Biochemist: The target is a type II RES/Xre toxin-antitoxin system antitoxin from Sphaerotilaceae.

Target sequence: MPVLPMTPPDQPPQAAAPTVPQVMERQSSYQAFADASRIERIDMVKQGVPARLLVTLADDMHVTRERLYGWLGLARATANRKLKADDRLSQDESERALGMARLVGQVEALVRESGQPEGFDAAQWTAGWLQRPNPALAGRTPGDFMDTADGRDLVASLVAQMQSGAYA

Starting binder: SREELIELFREFERLHEKELKEAAKRNEMGRKLYELFQKVKNGEELSDEELEKLRKGTKTFGKLYLFQDPEYQKLGKKLFKQ

Backbone model:
Amino acid sequence: MPVLPMTPPDQPPQAAAPTVPQVMERQSSYQAFADASRIERIDMVKQGVPARLLVTLADDMHVTRERLYGWLGLARATANRKLKADDRLSQDESERALGMARLVGQVEALVRESGQPEGFDAAQWTAGWLQRPNPALAGRTPGDFMDTADGRDLVASLVAQMQSGAYA
Amino acid sequence: SREELIELFREFERLHEKELKEAAKRNEMGRKLYELFQKVKNGEELSDEELEKLRKGTKTFGKLYLFQDPEYQKLGKKLFKQ
Repeated sequence: MPVLPMTPPDQPPQAAAPTVPQVMERQSSYQAFADASRIERIDMVKQGVPARLLVTLADDMHVTRERLYGWLGLARATANRKLKADDRLSQDESERALGMARLVGQVEALVRESGQPEGFDAAQWTAGWLQRPNPALAGRTPGDFMDTADGRDLVASLVAQMQSGAYA
Repeated sequence: SREELIELFREFERLHEKELKEAAKRNEMGRKLYELFQKVKNGEELSDEELEKLRKGTKTFGKLYLFQDPEYQKLGKKLFKQ
């Protein structure tokens, strides 16, 4: 697992909430984002998510960064500038990126319930699922809804229905 | 009964053979599930452990690939209400 670059502290470290890279390093990848408490998620977005999460997501999902930006409604020039500067995303941009990471984490959790999750690529599955027309969305794709907060909530609720095992 | 459960899995295989085969190409989880379904198709006996793996794997497979399929929803009610 590639380690995200971390700047060594110049001063004695202060007790701080875990960052997105630290959470990923200490727990298995995306499920940590799905398992994070509401307060932990709020803290992450207020600190700003490292822009490099967008690269990690796109690589793991096997899509271009441009595809990812399109799904999330992120401005390409702004996101790429922040990546080059090794900067943090704004609060709004962070909510969008974390929304995708959480969705992948939901899928990881769903498969882990099988008891035999080995060999399943949740990020890649999610990317494929986001591109497929969905009858619950009147034939639109789930990806079409990822650019708004309500849309991300709707898409997450579809995965939650799958997790619950309702067979109605 | 065990016989009834195996017949339901055999019906599942007949209805969803294409999807099972495609999933087997994608990853080890799909391949392991496909191998269990080949035993069902061929009339081979399954151990209790294999049957439980088949039940759990089929449930997850259905969630991932067949959640919107009406035939899956009908079979899932029979397969997973025990």

Structural biologist: All structures and effects on binding here are computed, not measured.

Biochemist: Does mutating the binder's tyrosine 65 to asparagine improve predicted binding?

Structural biologist: No, it makes it far worse. Tyr65, in the third helix, rests against the target's Trp125, and with asparagine no reliable bound arrangement emerges. A short amide probably cannot replace a broad ring against tryptophan. The starting design remains our reference, the best so far.

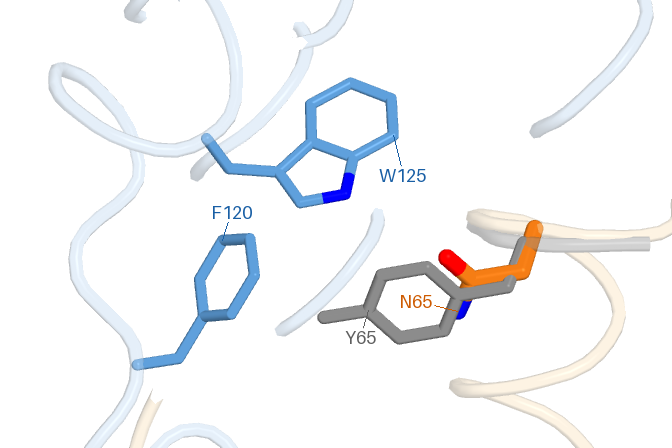
Tyrosine 65 to asparagine near target Phe120 and Trp125, with the old side chain gray, the new one orange and target residues blue. In every panel, a dashed line is a polar contact in that particular model; the text counts only contacts that most of the models share.

Biochemist: What is the net effect of glutamine 68 to proline?

Structural biologist: A predicted loss. This loop residue gives up its contact with the target's Pro135, and binder Met29 and Lys63 lose hydrophobic contacts too. New contacts with target Ala166 and Tyr167 apparently don't compensate. Proline restricts the backbone and may reshape the loop.

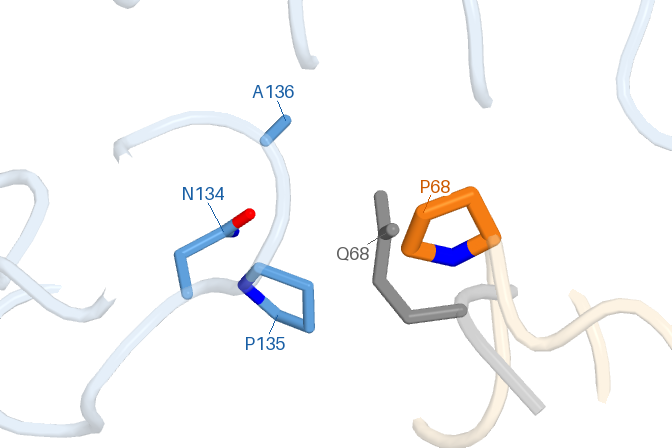
Glutamine 68 to proline, with target Asn134, Pro135 and Ala136.

Biochemist: Is glycine 30 to alanine a downgrade?

Structural biologist: No, a predicted upgrade, and it becomes the reference. Neither residue has a lasting contact with the target, but alanine favors helices more than glycine and may steady the second helix. Its neighbors Glu28 and Met29 gain backbone hydrogen bonds to the target's Gly119, although Asn27 loosens and Met29 leaves target Val111.

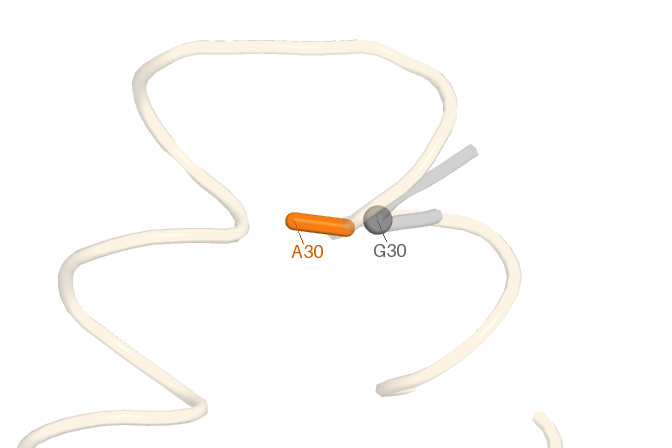
Glycine 30 to alanine, with no target residue close enough to draw.

Biochemist: I need a binder at least as good as this reference. Does asparagine 27 to glutamine clear that bar?

Structural biologist: No, it is predicted to fall far short, with no dependable docking. Asn27 only grazes the target's Gly119 and Phe120, so its contacts don't explain this. It sits in the loop just before the second helix, whose shape may depend on it.

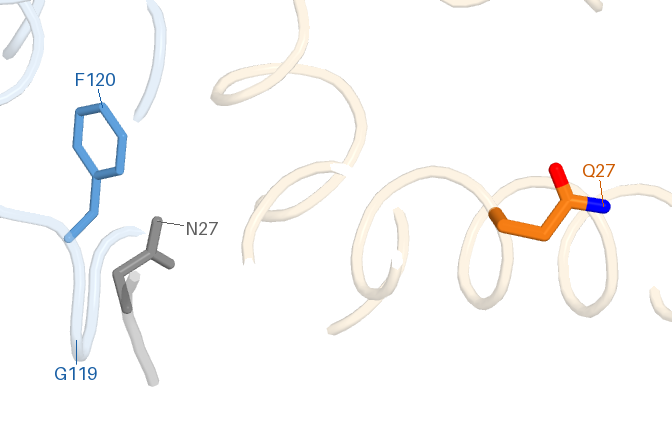
Asparagine 27 to glutamine, laid onto the earlier design's pose, with target Gly119 and Phe120.

Biochemist: Should I expect asparagine 27 to serine to leave binding intact, or change it?

Structural biologist: Expect a change for the worse, even though serine hydrogen-bonds to the backbone of target Gly119 and binder Gln73 gains contact with target Tyr167. Asparagine and serine can both cap the start of a helix, which might explain why serine fares less badly than glutamine.

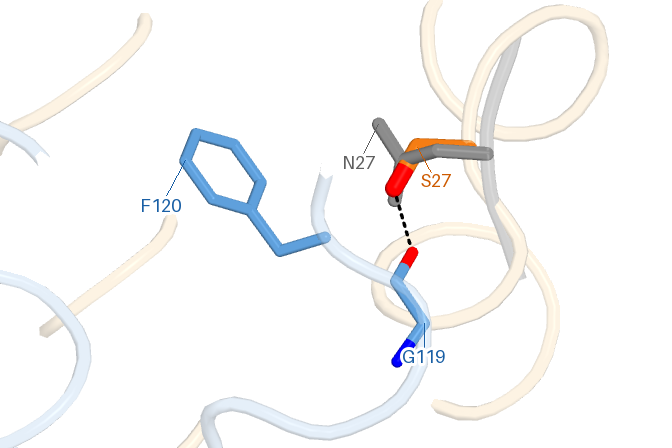
Asparagine 27 to serine, with target Gly119 and Phe120.

Biochemist: Does tyrosine 65 to phenylalanine make a better binder?

Structural biologist: No, a much worse one in the prediction. The ring still lies against target Trp125, but binder Met29 loses its backbone bond to target Gly119, and Leu64 loses target Val111. Only the hydroxyl is gone, so a ring alone seems insufficient, though the contacts don't show why.

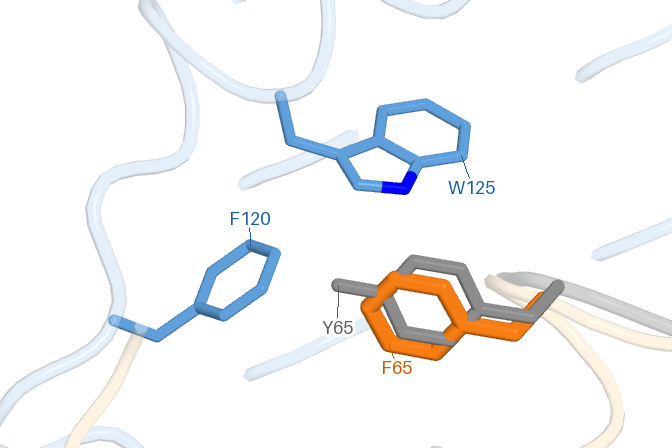
Tyrosine 65 to phenylalanine, with target Phe120 and Trp125.

Biochemist: And the net effect of glutamate 28 to tyrosine?

Structural biologist: A large predicted loss, leaving no convincing complex. Glu28 bonds to target Gly119 through its backbone, which tyrosine could do in principle. Perhaps the ring is too bulky there, or the start of the second helix misses a stabilizing negative charge.

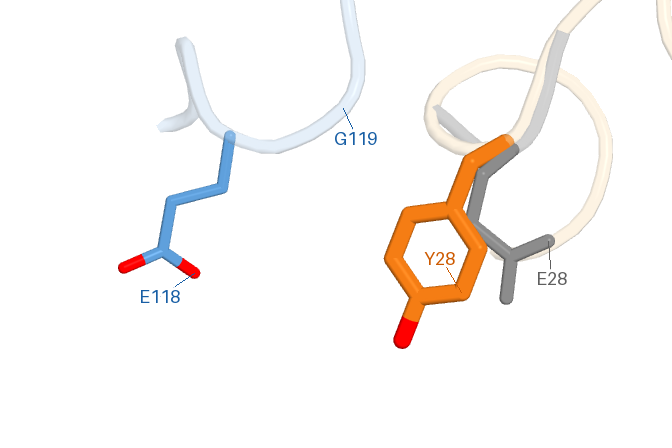
Glutamate 28 to tyrosine, with target Glu118 and Gly119.

Biochemist: Should leucine 64 to methionine be considered a downgrade?

Structural biologist: No, essentially a lateral move in the prediction. Leu64, in the third helix, nestles among the target's Leu110, Val111, Phe120 and Trp125. Flexible, nonpolar methionine keeps these, reaches Met162 and adds a backbone bond to Trp125. Hydrogen bonds to target Gln163 and Tyr167 disappear elsewhere, perhaps offsetting the gains. The reference keeps leucine.

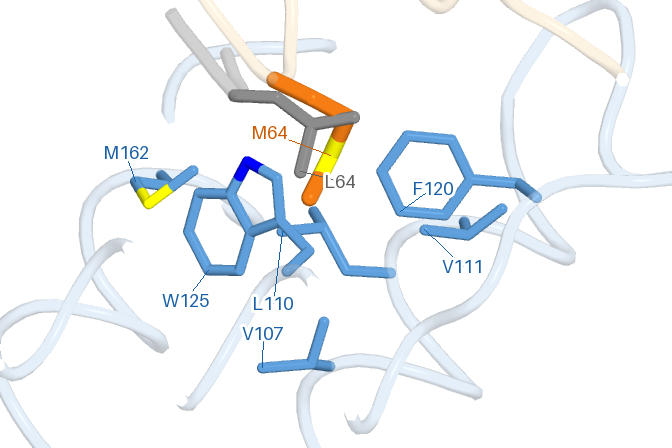
Leucine 64 to methionine, with target Leu110, Val111, Phe120, Trp125 and Met162.

Biochemist: Does threonine 60 to asparagine at least match the reference?

Structural biologist: No, predicted binding falls well short. Thr60, a turn earlier in that helix, touches target Val111 and Ser114. Asparagine still meets Val111 and hydrogen-bonds to Ser114 and the Gly115 backbone, while binder Lys63 loses its bond to target Gln163. Threonine's methyl may suit the edge of this hydrophobic patch better than an amide that must shed water.

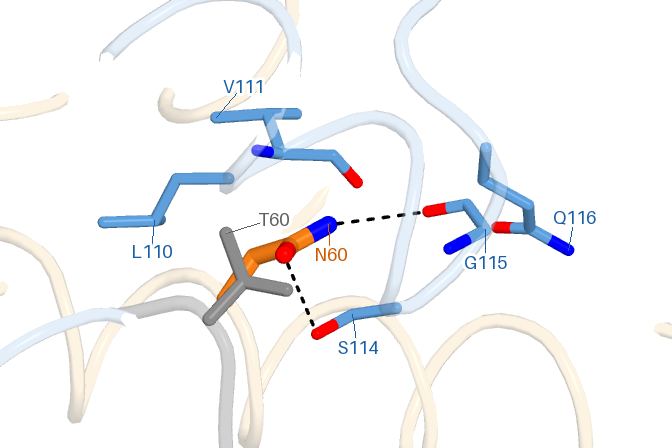
Threonine 60 to asparagine, with target Val111, Ser114 and Gly115.

Biochemist: Would phenylalanine 67 to methionine leave binding intact?

Structural biologist: No, it is predicted to weaken it. From the loop after the third helix, Phe67 covers target Gln161, Met162 and Ala166. Methionine retains Met162 and Ala166 but misses Gln161, and binder Met29 loses its bond to target Gly119. A flat ring probably covers this surface better.

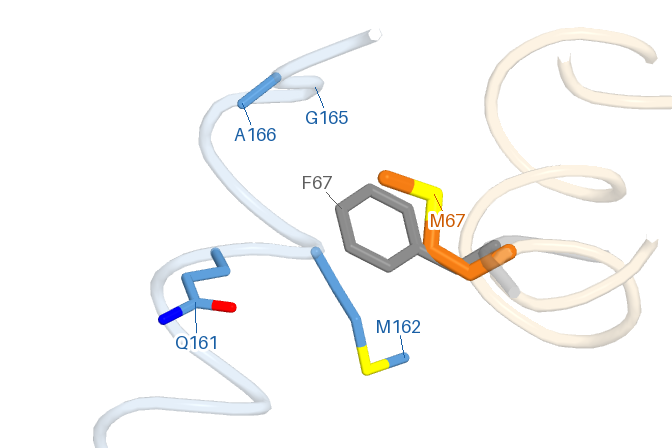
Phenylalanine 67 to methionine, with target Gln161, Met162 and Ala166.

Biochemist: Does tyrosine 65 to leucine improve the binder?

Structural biologist: No, it is predicted to be far worse, with no trustworthy placement on the target. Leucine is nonpolar but evidently no substitute against target Trp125. Taken with asparagine and phenylalanine, this suggests the position needs both ring and hydroxyl.

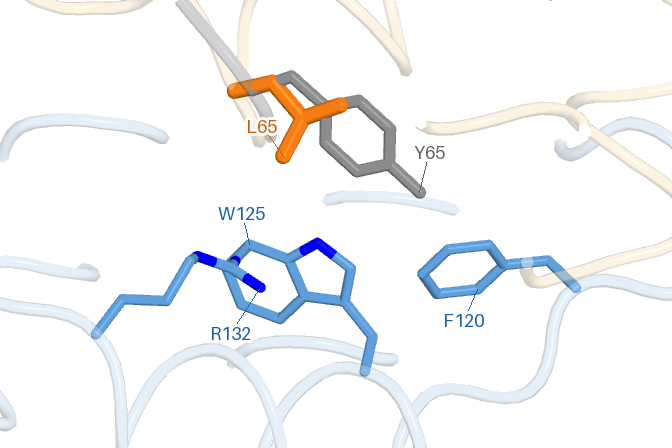
Tyrosine 65 to leucine, with target Phe120, Trp125 and Arg132.

Biochemist: What does leucine 64 to valine do on balance?

Structural biologist: It brings a heavy predicted loss, and the binder finds no secure position. Valine is shorter and less comfortable in a helix. Since methionine is tolerated, the target's pocket around Phe120 and Trp125 probably demands reach as well as hydrophobicity.

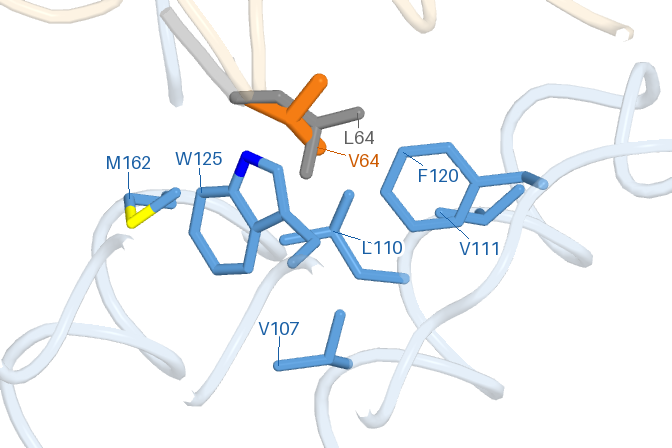
Leucine 64 to valine, with target Leu110, Val111, Phe120 and Trp125.

Biochemist: Is lysine 63 to aspartate a step down?

Structural biologist: Yes, a predicted downgrade. Lys63, in the third helix, leans on target Leu110 and hydrogen-bonds to the Gln163 backbone. Aspartate trades these for Met162 and a bond to Tyr167, while binder contacts with target Gly119 and Val111 slip. Length or charge could matter, since the starting design pairs this lysine with target Glu113.

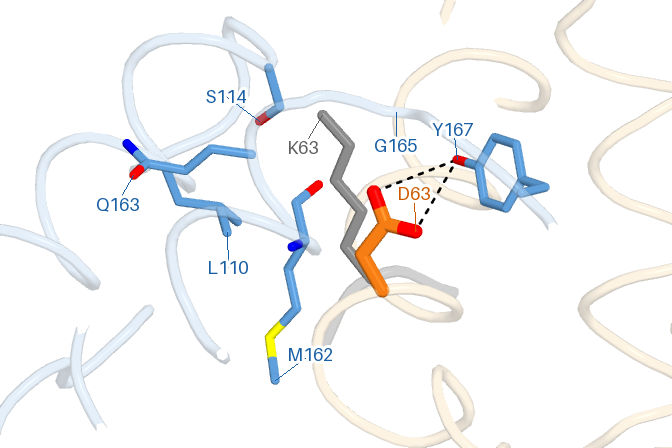
Lysine 63 to aspartate, with target Leu110, Met162, Gln163 and Tyr167.

Biochemist: Does phenylalanine 67 to arginine clear the bar?

Structural biologist: No, it misses by a wide margin in the prediction, and no credible complex forms. A charged group probably suits the surface around target Met162 and Ala166 poorly, where phenylalanine offers a nonpolar face.

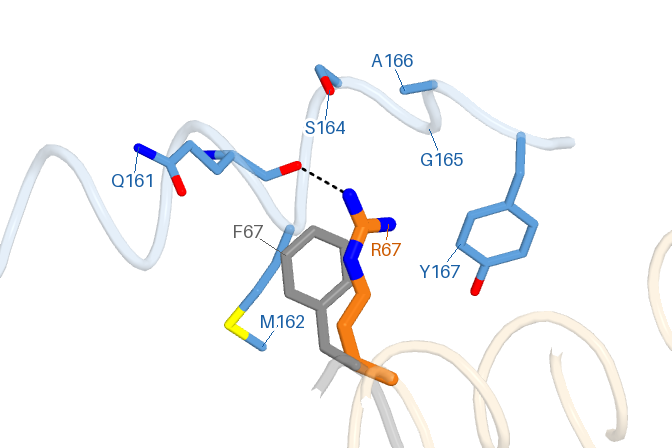
Phenylalanine 67 to arginine, with target Gln161, Met162 and Ala166.

Biochemist: Should I expect phenylalanine 67 to tyrosine to change binding?

Structural biologist: Yes, expect it to worsen. Tyrosine hydrogen-bonds to target Trp129 and Asn134 and keeps Met162, but leaves Gln161 and Ala166. Binder Glu28 and Tyr72 also lose their bonds to the target. The hydroxyl may draw the ring out of its best position.

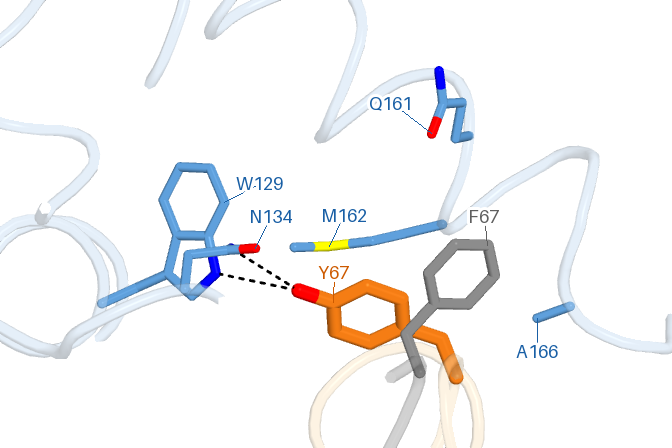
Phenylalanine 67 to tyrosine, with target Trp129, Asn134, Gln161, Met162 and Ala166.

Biochemist: Does lysine 53 to histidine make a better binder?

Structural biologist: No, it is predicted to be about the same. Lys53, in the third helix, just brushes target Gln116, whereas histidine sits against it and forms a hydrogen bond. An exposed bond may gain little over one with water. The reference is unchanged.

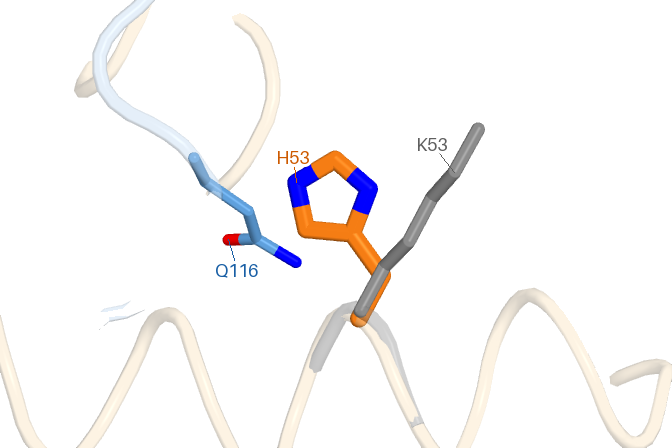
Lysine 53 to histidine, with target Gln116.

Biochemist: What is the net effect of lysine 53 to glutamate?

Structural biologist: A predicted gain, making this the new reference. In place of the faint Gln116 contact, glutamate touches target Glu118 and bonds to its backbone, despite their like charges. The binder shifts: Met29 settles on target Pro117 and Gly119, and Lys32 forms a salt bridge with Glu118. Some contacts go, including Thr60 with target Ser114 and Leu64 with Val111. The benefit may come from this reseating as a whole.

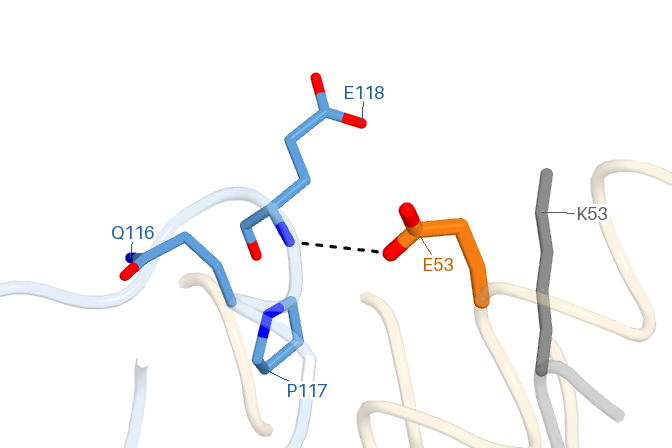
Lysine 53 to glutamate, with target Gln116, Pro117 and Glu118.

Biochemist: Is methionine 29 to phenylalanine a downgrade from that?

Structural biologist: No, a predicted upgrade, and it is kept. Met29, in the second helix, lies on target Pro117, Gly119 and Phe120. Phenylalanine retains Pro117 and Phe120, while binder Thr60 reaches Phe120 and Arg26 meets target Arg132. The Gly119 backbone bond and the Lys32 salt bridge vanish, so a ring's fit against proline and phenylalanine plausibly outweighs them.

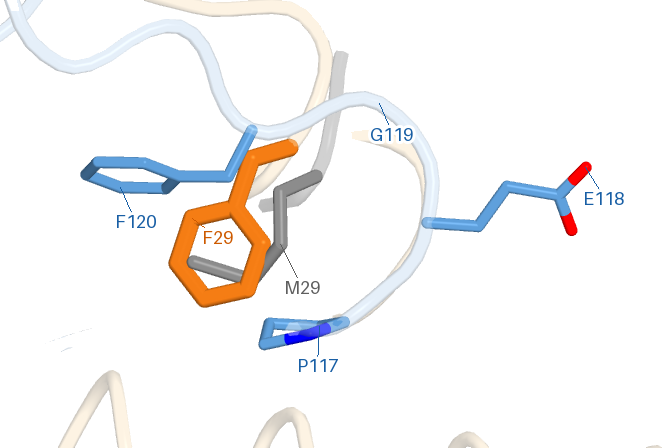
Methionine 29 to phenylalanine, with target Pro117, Gly119 and Phe120.

Biochemist: Which design comes out best overall?

Structural biologist: The one combining glycine 30 to alanine, lysine 53 to glutamate and methionine 29 to phenylalanine. It is predicted to bind far better than the start, with a confidently modelled interface.

Its sequence: SREELIELFREFERLHEKELKEAAKRNEFARKLYELFQKVKNGEELSDEELEELRKGTKTFGKLYLFQDPEYQKLGKKLFKQ

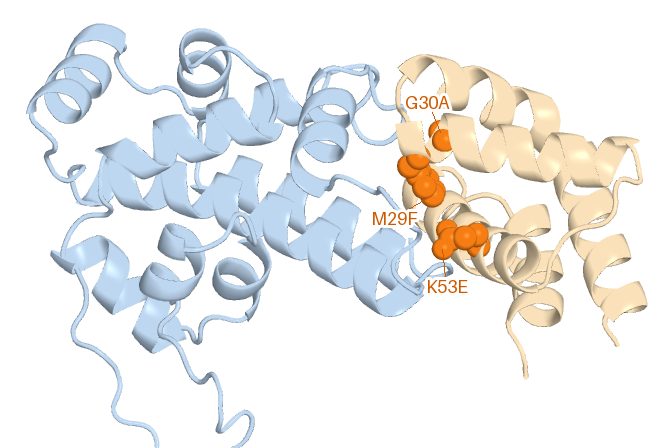
The final complex, with the target pale blue, the binder pale orange and side chains differing from the start as orange spheres.

Biochemist: So what does this target want from a binder?

Structural biologist: The predictions favor well-fitted cover for its hydrophobic surface. That means leucine or methionine at binder position 64 against target Leu110, Phe120 and Trp125, and phenylalanines at 29, on Pro117 and Phe120, and at 67, on Gln161 and Met162. Position 65 wants tyrosine, which in the final model both rests on Trp125 and hydrogen-bonds to it.

Around that core, they favor the binder's Thr60 and Lys63 beside the target's Val111 and Leu110, and Glu53 at the backbone of target Glu118. The binder's Asn27, Glu28 and Ala30 are preferred too, probably for local shape.

They disfavor shortening position 64, replacing Tyr65, putting charge or a hydroxyl at 67, and adding bulk at 27 or 28. Nor do they reward hydrogen bonds for their own sake: new ones at 27, 60, 63 and 67 all accompany weaker predicted binding.